The starting design was a 124-residue nanobody modelled against an NAD(+)--protein-arginine ADP-ribosyltransferase from Didymodactylos carnosus, possibly a single domain of that protein.

Target: MQKGSVPVKGRSYRGVKITTADLRAYRWALKSKAVISTKTFCSTSVDRHVAERFAGASHPHADKQSVLIIFNFSQICNTAIDLRRLSHDLPCLSEYENEAEILVLPLSIFQVKSTEENSGKIVIELENIPMQ

Starting nanobody: QVKLEESGGGLVQAGGSLRLSCAASERSLAGSHAAWFRQAPGAEREFVAVIIGRRDRTYYADSVKGRFTISRDNAKVTVYLQMNNLKREDTAVYFCAVEDKDYYGGVIDGYSYWGQGTQVTVSS

Here is the predicted structure of the unmutated complex.
């Protein structure tokens, strides 16, 4: 039994491909200061390079773009689980992947802080909202 | 088509117990991450408990810790929530959510499988 948490001022990363429509939604949320919530379980890595490799390794699709999503946990996030402590003694070889070191649960709430594009790479920066 | 069916809700006196079940229609969901959320009238849906797919490790919201237990039976592809020492504040519709293991995308897209909800009402 465990209690998962992310240290204050911690970061994790998720490399994915998203549609142009979804990218617009992040940019709208940044401009409007609207909050967003996760729609599903989101695996993230504390290693930025691991996440960037996953963004590039995903199957290409004509209407999707590679992005790096940065999760800034500036305060304790009760809906993010640090699996490094849970998976410390996990014996399953087929399930051992370091890319899922911080699991963000559905309905976790974030503010979009930036949607920078640099040299064809898009970086979306999120910050958790300490709600409830 | 994937379906989640919640059951086990009902009316119970404060201090009582209930056990919720969430049965998945697809064996491919066995061992996936699964969670319970709840929604009281006029409130947003909130996290209650999660069971982590690889080793069935569990995590709870502070408000239910020590009173609720999430568990599962992967052979039946069913997730459970044992709720003990129920309080009036636990009155809500309870929803289960199960990971779509085939999804790997952004934050605002994608889909967890959700059940239809089961009502839990705690009376004094």
């Amino acid at each position: 039994m465990q209690k998962g948490s992310v240290p204050v001022k911690g970061r994790s990363y998720r490399g994915v491909k998203i549609t142009t429509a979804d990218l617009r939604a992040y940019r709208w949320a940044l401009k409007s200061k609207a909050v967003i919530s996760t729609k599903t379980f989101c695996s993230t890595s504390v290693d930025r390079h691991v996440a960037e490799r996953f963004a590039g390794a995903s199957h290409p699709h004509a209407d999707k773009q590679s992005v790096l999503i940065i999760f800034n946990f500036s305060q304790i996030c009760n809906t993010a689980i640090d699996l490094r402590r849970l998976s410390h003694d996990l014996p399953c070889l087929s399930e051992y992947e370091n890319e899922a070191e911080i699991l963000v649960l559905p309905l976790s709430i974030f503010q979009v802080k930036s949607t920078e594009e640099n040299s064809g790479k898009i970086v979306i920066e999120l910050e958790n909202i300490p709600m409830q | 088509q994937v379906k989640l069916e919640e059951s086990g809700g009902g009316l119970v006196q404060a201090g009582g117990s209930l056990r919720l079940s969430c049965a998945a229609s697809e064996r491919s969901l066995a061992g996936s991450h699964a969670a319970w959320f709840r929604q009281a009238p006029g409130a947003e849906r909130e996290f209650v408990a999660v069971i982590i797919g690889r080793r069935d490790r569990t995590y709870y919201a502070d408000s239910v810790k020590g009173r609720f237990t999430i568990s599962r039976d992967n052979a039946k592809v069913t997730v459970y929530l044992q709720m003990n020492n129920l309080k009036r504040e636990d009155t809500a519709v309870y929803f289960c959510a199960v990971e779509d293991k085939d999804y790997y995308g952004g934050v605002i897209d994608g889909y967890s499988y959700w059940g239809q909800g089961t009502q839990v009402t705690v009376s004094s």

Numbering is sequential along each chain and follows no antibody scheme. Binder CDR3 set V107 against target Y26, T38 and F71, with I108 alongside. Binder H33, A35 and E99 met target F41, while framework F37, R45, F47 and W114 covered target L105, P106 and L107. Every structure and binding outcome here was computed, and none was measured. All swaps were in the binder, each made on the best design so far, the incumbent.

Design 1 was R54H+G110Y. R54 in CDR2 had grazed target Y96 and E97, and G110 in CDR3 had grazed target K39. The pair was predicted to be severely damaging, and no reliable pose emerged. Such light contacts did not explain the loss, though CDR3 may have needed glycine's flexibility.

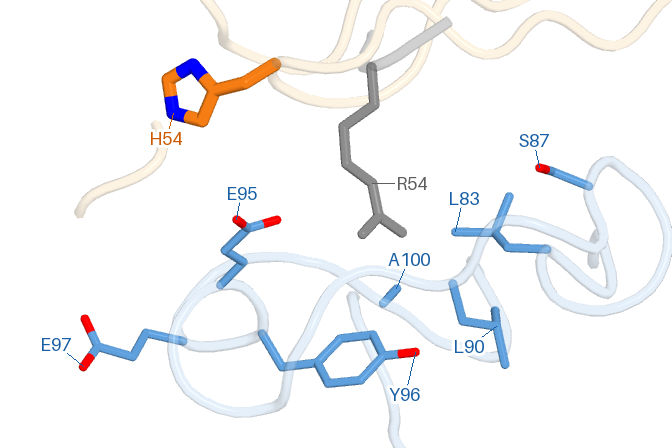
R54H near target E95, Y96 and E97, with the old side chain gray, the new one orange and target residues blue. Only one of the repeated predictions is pictured each time, with dashes for its possible hydrogen bonds; the text goes by what most predictions agree on, which may be fewer bonds.

Design 2, Y103G+V107L, changed two CDR3 residues. Y103 had rested on target T40, and V107 had combined its hydrophobic packing with backbone hydrogen bonds to target Y26 and K39. A large predicted loss followed, with no dependable placement. Leucine may have fitted valine's pocket poorly, or the added glycine may have loosened the loop.

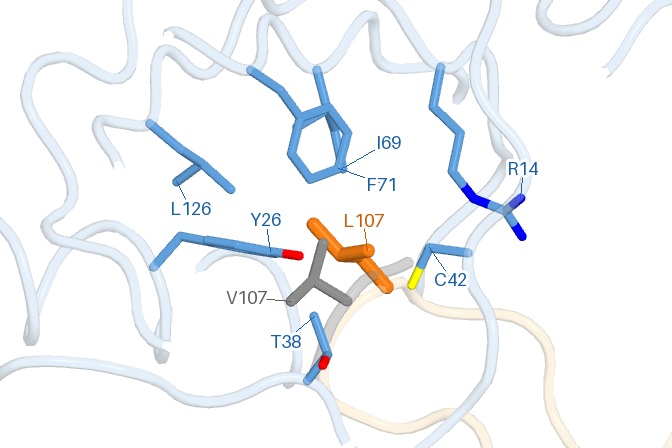
V107L among target Y26, T38, I69 and F71.

Design 3 was R55Y+G106Y+G110F. R55 in CDR2 had leaned on target L90, G106 had skimmed target R14, V16, Y26 and their neighbors, and G110 had brushed target K39. The set was computed to be highly unfavorable and gave no convincing complex. Rings in place of both glycines probably crowded or reshaped CDR3.

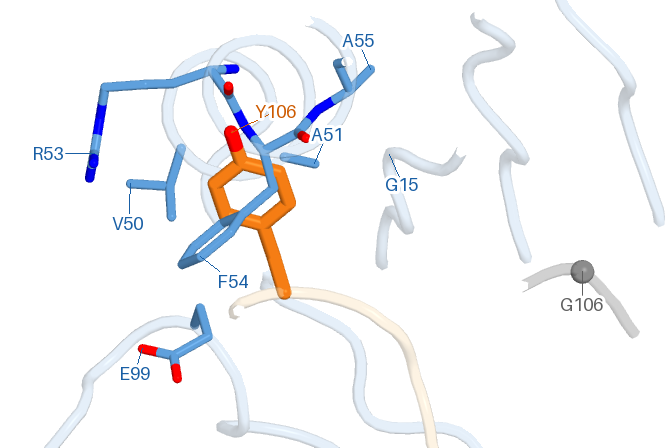
G106Y laid onto the earlier pose, near target G15, R53 and F54.

Design 4, Y103D+Y111L, replaced the CDR3 tyrosines that had packed on target T40 and grazed target K39 and T40, respectively. It was predicted to be advantageous and became the incumbent. D103 made no steady contact, while the L111 backbone hydrogen-bonded to target T40. Binder S112 lost its main-chain pairing with target K39. Smaller side chains may have let the loop settle differently, but neither swap was tested alone.

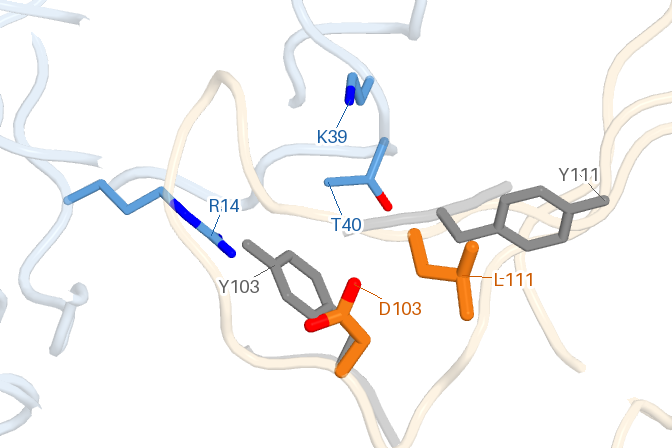
Y111L and Y103D beside target R14, K39 and T40.

Design 5 was I52M+E99Q+L111F. I52 in CDR2 had sat against target I81, L83 and L103, E99 against target F41, and L111 had held the backbone bond to target T40. The predicted loss was large, and the pose was uncertain. Flexible methionine may have suited that hydrophobic patch less well than branched isoleucine, though either other swap could have been responsible.

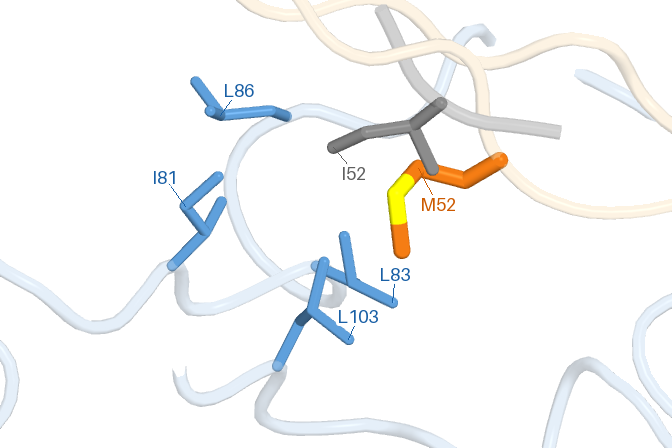
I52M facing target I81, L83, L86 and L103.

In design 6, R55A+I108F, R55 had only brushed target L90, whereas I108 had packed on target D22, Y26 and I36 and bonded to Y26 through its backbone. This was computed to be strongly unfavorable. A55 still brushed target L90. F108 kept target Y26 and I36 and reached A25, but lost the D22 contact and the hydrogen bond. The ring may have displaced the loop's backbone, and binder F47, V50 and I52 also shed contacts.

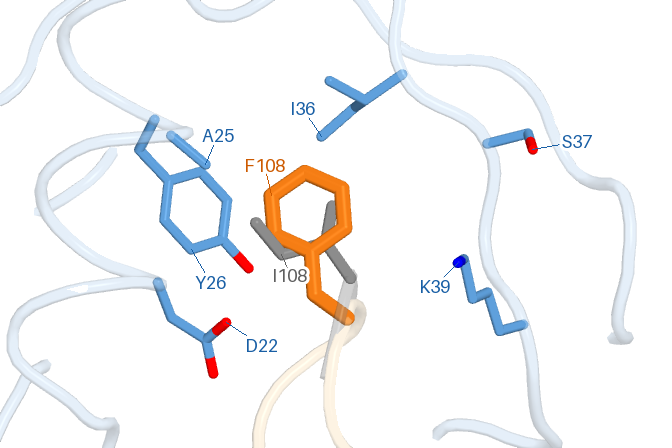
I108F beside target D22, A25, Y26 and I36.

Design 7 was Y104L+G106P. Y104 had lain on target V16 and F54, and G106 had lightly touched several target residues, including R14, Y26 and C42. The swaps were predicted to be very damaging. The pose moved, leaving L104 grazing target R14 and V16 and P106 grazing only target Y26. Binder Y60 and D62 lost hydrogen bonds to target Q2. Proline's restricted backbone plausibly altered the turn leading into binder V107.

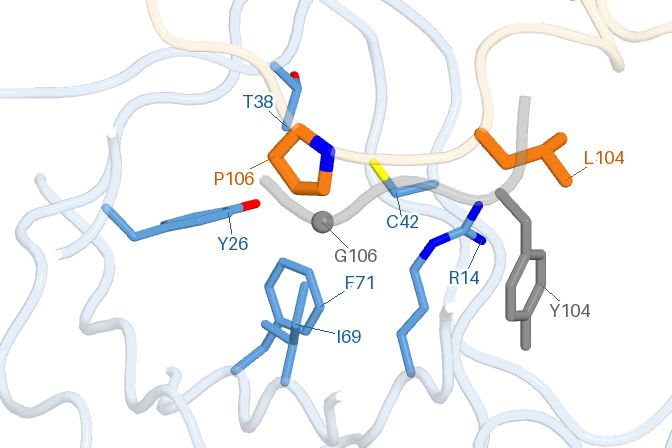
G106P and Y104L near target R14, Y26 and C42, with the old binder laid onto the new pose.

Design 8 combined H33W+E99S+D109Q. H33 in CDR1 had packed on target F41 and L103, E99 on target F41, and D109 on target D22 despite their like charges. The outcome was a large predicted loss, without a trustworthy pose. Any relief of charge repulsion may have been outweighed by changing two residues around target F41.

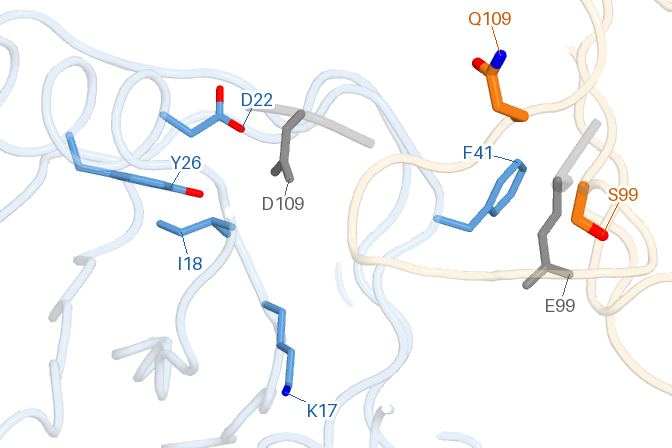
D109Q and E99S laid onto the earlier pose, near target D22, Y26 and F41.

Design 9 was G31Y+I108F+L111Y. G31 in CDR1 had no steady partner, I108 had packed on target D22, Y26 and I36, and L111 had bonded to target T40. It was computed to be much less favorable, and the binder could not be placed reliably. Phenylalanine at 108 was again a suspect, as was restoring tyrosine at 111.

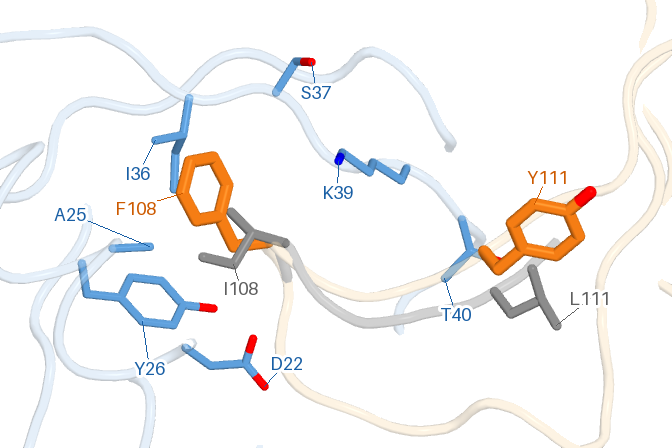
I108F and L111Y along target Y26, I36, K39 and T40.

Design 10 was A34L+G105S+L111D. A34 in CDR1 had grazed target F41, while the backbones of G105 and L111 had hydrogen-bonded to target R14 and T40, respectively. A predicted gain made this the new incumbent. All these contacts persisted, and binder S112 regained its main-chain pairing with target K39. Binder F47, V50 and I52 shed the same contacts as in design 6, suggesting those were dispensable. CDR3 may have lain better along the target's K39–T40 loop, but no single swap could be credited.

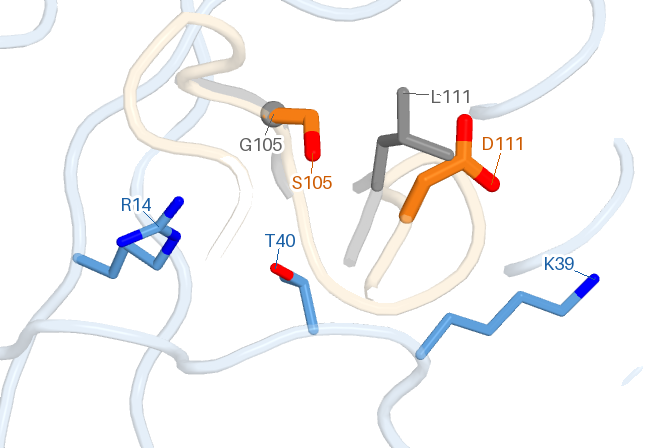
G105S and L111D beside target R14, K39 and T40.

Design 11, S105T+G106P, changed the residue bonded to target R14 and the glycine skimming target V16, Y26 and C42. It was predicted to be badly damaging. The binder shifted, T105 lost the bond, and P106 only grazed target D22, Y26 and K39. Binder V107 also lost its main-chain pairing with target K39. Both proline designs had moved the pose, suggesting that this turn needed glycine.

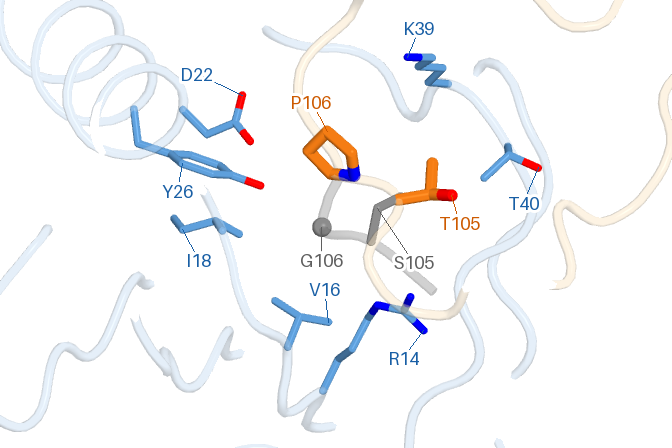
G106P and S105T near target R14, D22, Y26 and K39.

Design 12 was D109Y+D111R. D109 had sat against the like-charged target D22, and the D111 backbone had bonded to target T40. The predicted loss was large. Y109 packed on target D22 and A25 and R111 kept the bond, but binder S105 lost its bond to target R14, and binder V107 stopped packing on target Y26. The larger side chains probably disturbed the loop's central contacts.

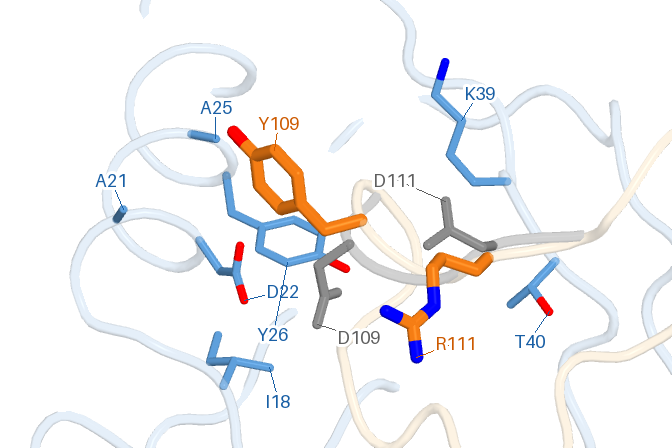
D109Y and D111R near target D22, A25, K39 and T40.

Design 13 was R55L+E99A+V107A. R55 had no steady contact, E99 had rested on target F41, and V107 had filled the pocket of target Y26, I36, T38, I69 and F71. The combination was computed to be deeply unfavorable. In a shifted pose, L55 reached target L93 and A99 stayed on target F41, but A107 packed only on target R14, without valine's backbone bonds. Alanine was probably too small to anchor the loop. Together with design 2, this suggested a pocket sized for valine.

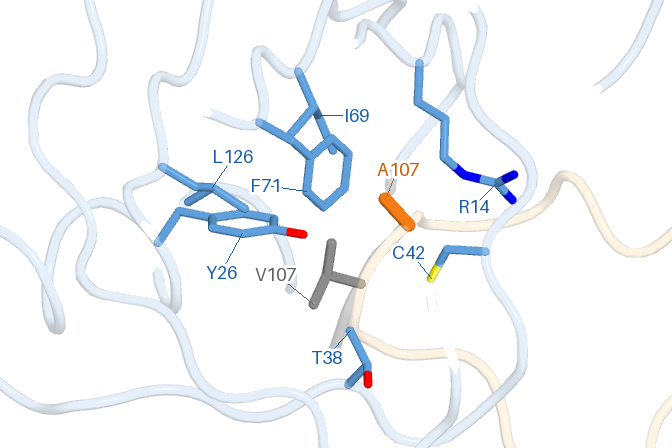
V107A among target R14, Y26, T38, I69 and F71.

Design 14, I52F+R54L+R55N, lay entirely in CDR2. I52 had packed on target L83, R54 had brushed target E95, and R55 had no lasting partner. It brought a large predicted loss and no credible pose. As in design 5, replacing isoleucine may have spoiled the fit, although removing two positive charges was another possible cause.

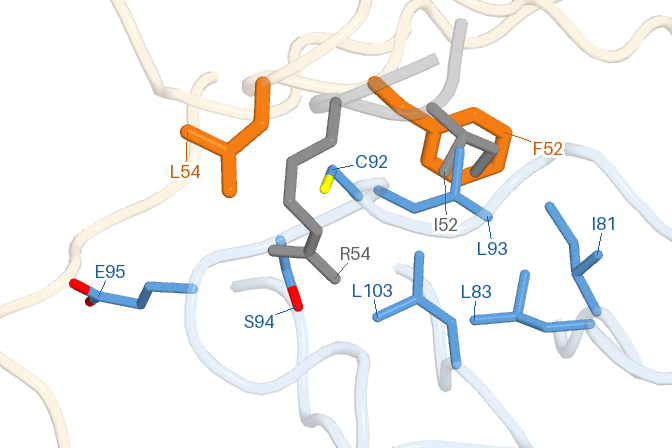
I52F and R54L near target L83, E95 and L103.

Design 15 was R54K+Y104N. R54 had grazed target E95, and Y104 by now only grazed target R14 and V16. The pair was predicted to be tolerated, about level with the incumbent, which stayed. K54 formed a salt bridge with target E99, and N104 lightly touched target R14 through K17. Both positions seemed peripheral, and an exposed salt bridge often adds little.

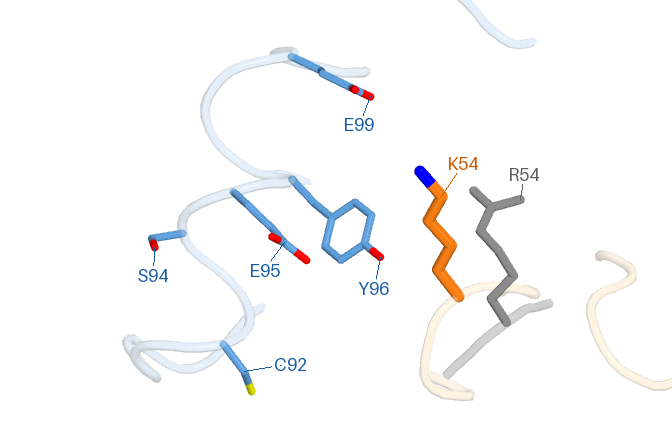
R54K near target E95, Y96 and E99.

Design 10 was the best overall, carrying A34L+Y103D+G105S+Y111D relative to the start. Its predicted gain over the starting design was large, though the modelled interface was only moderately confident.

Best design: QVKLEESGGGLVQAGGSLRLSCAASERSLAGSHLAWFRQAPGAEREFVAVIIGRRDRTYYADSVKGRFTISRDNAKVTVYLQMNNLKREDTAVYFCAVEDKDDYSGVIDGDSYWGQGTQVTVSS

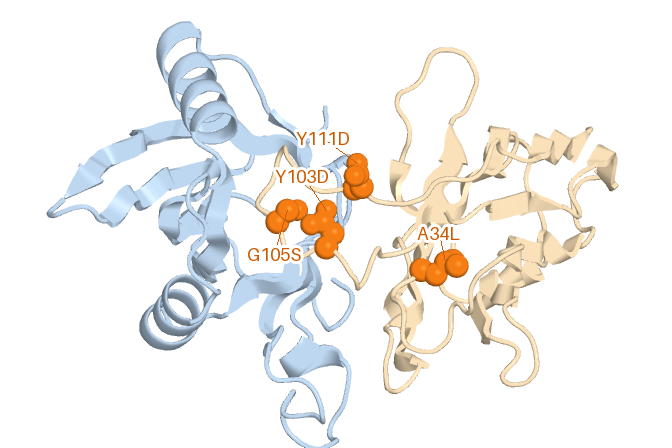
The whole final complex, with the target pale blue, the binder pale orange and side chains differing from the start as orange spheres.

The predictions favored a CDR3 anchored by valine at 107 in the target pocket around Y26, I36, T38, I69 and F71, with isoleucine at 108 beside it. Backbone hydrogen bonds ran from binder 105 to target R14, from 107 and 108 to target Y26, from 107 and 112 to target K39, and from 111 to target T40. The best design had small polar residues at binder 103, 105 and 111. It also kept binder H33, A35 and E99 on target F41, I52 on target L83, and the largely aromatic framework face over target L105 to L107.

Although the swaps always came in groups, the predictions argued against replacing binder glycines 106 and 110, resizing 107, or putting rings at 108 and 111. They also favored keeping I52, E99 and even D109, despite its proximity to target D22. Binder 54 and 104 accepted lysine and asparagine together, with no predicted gain.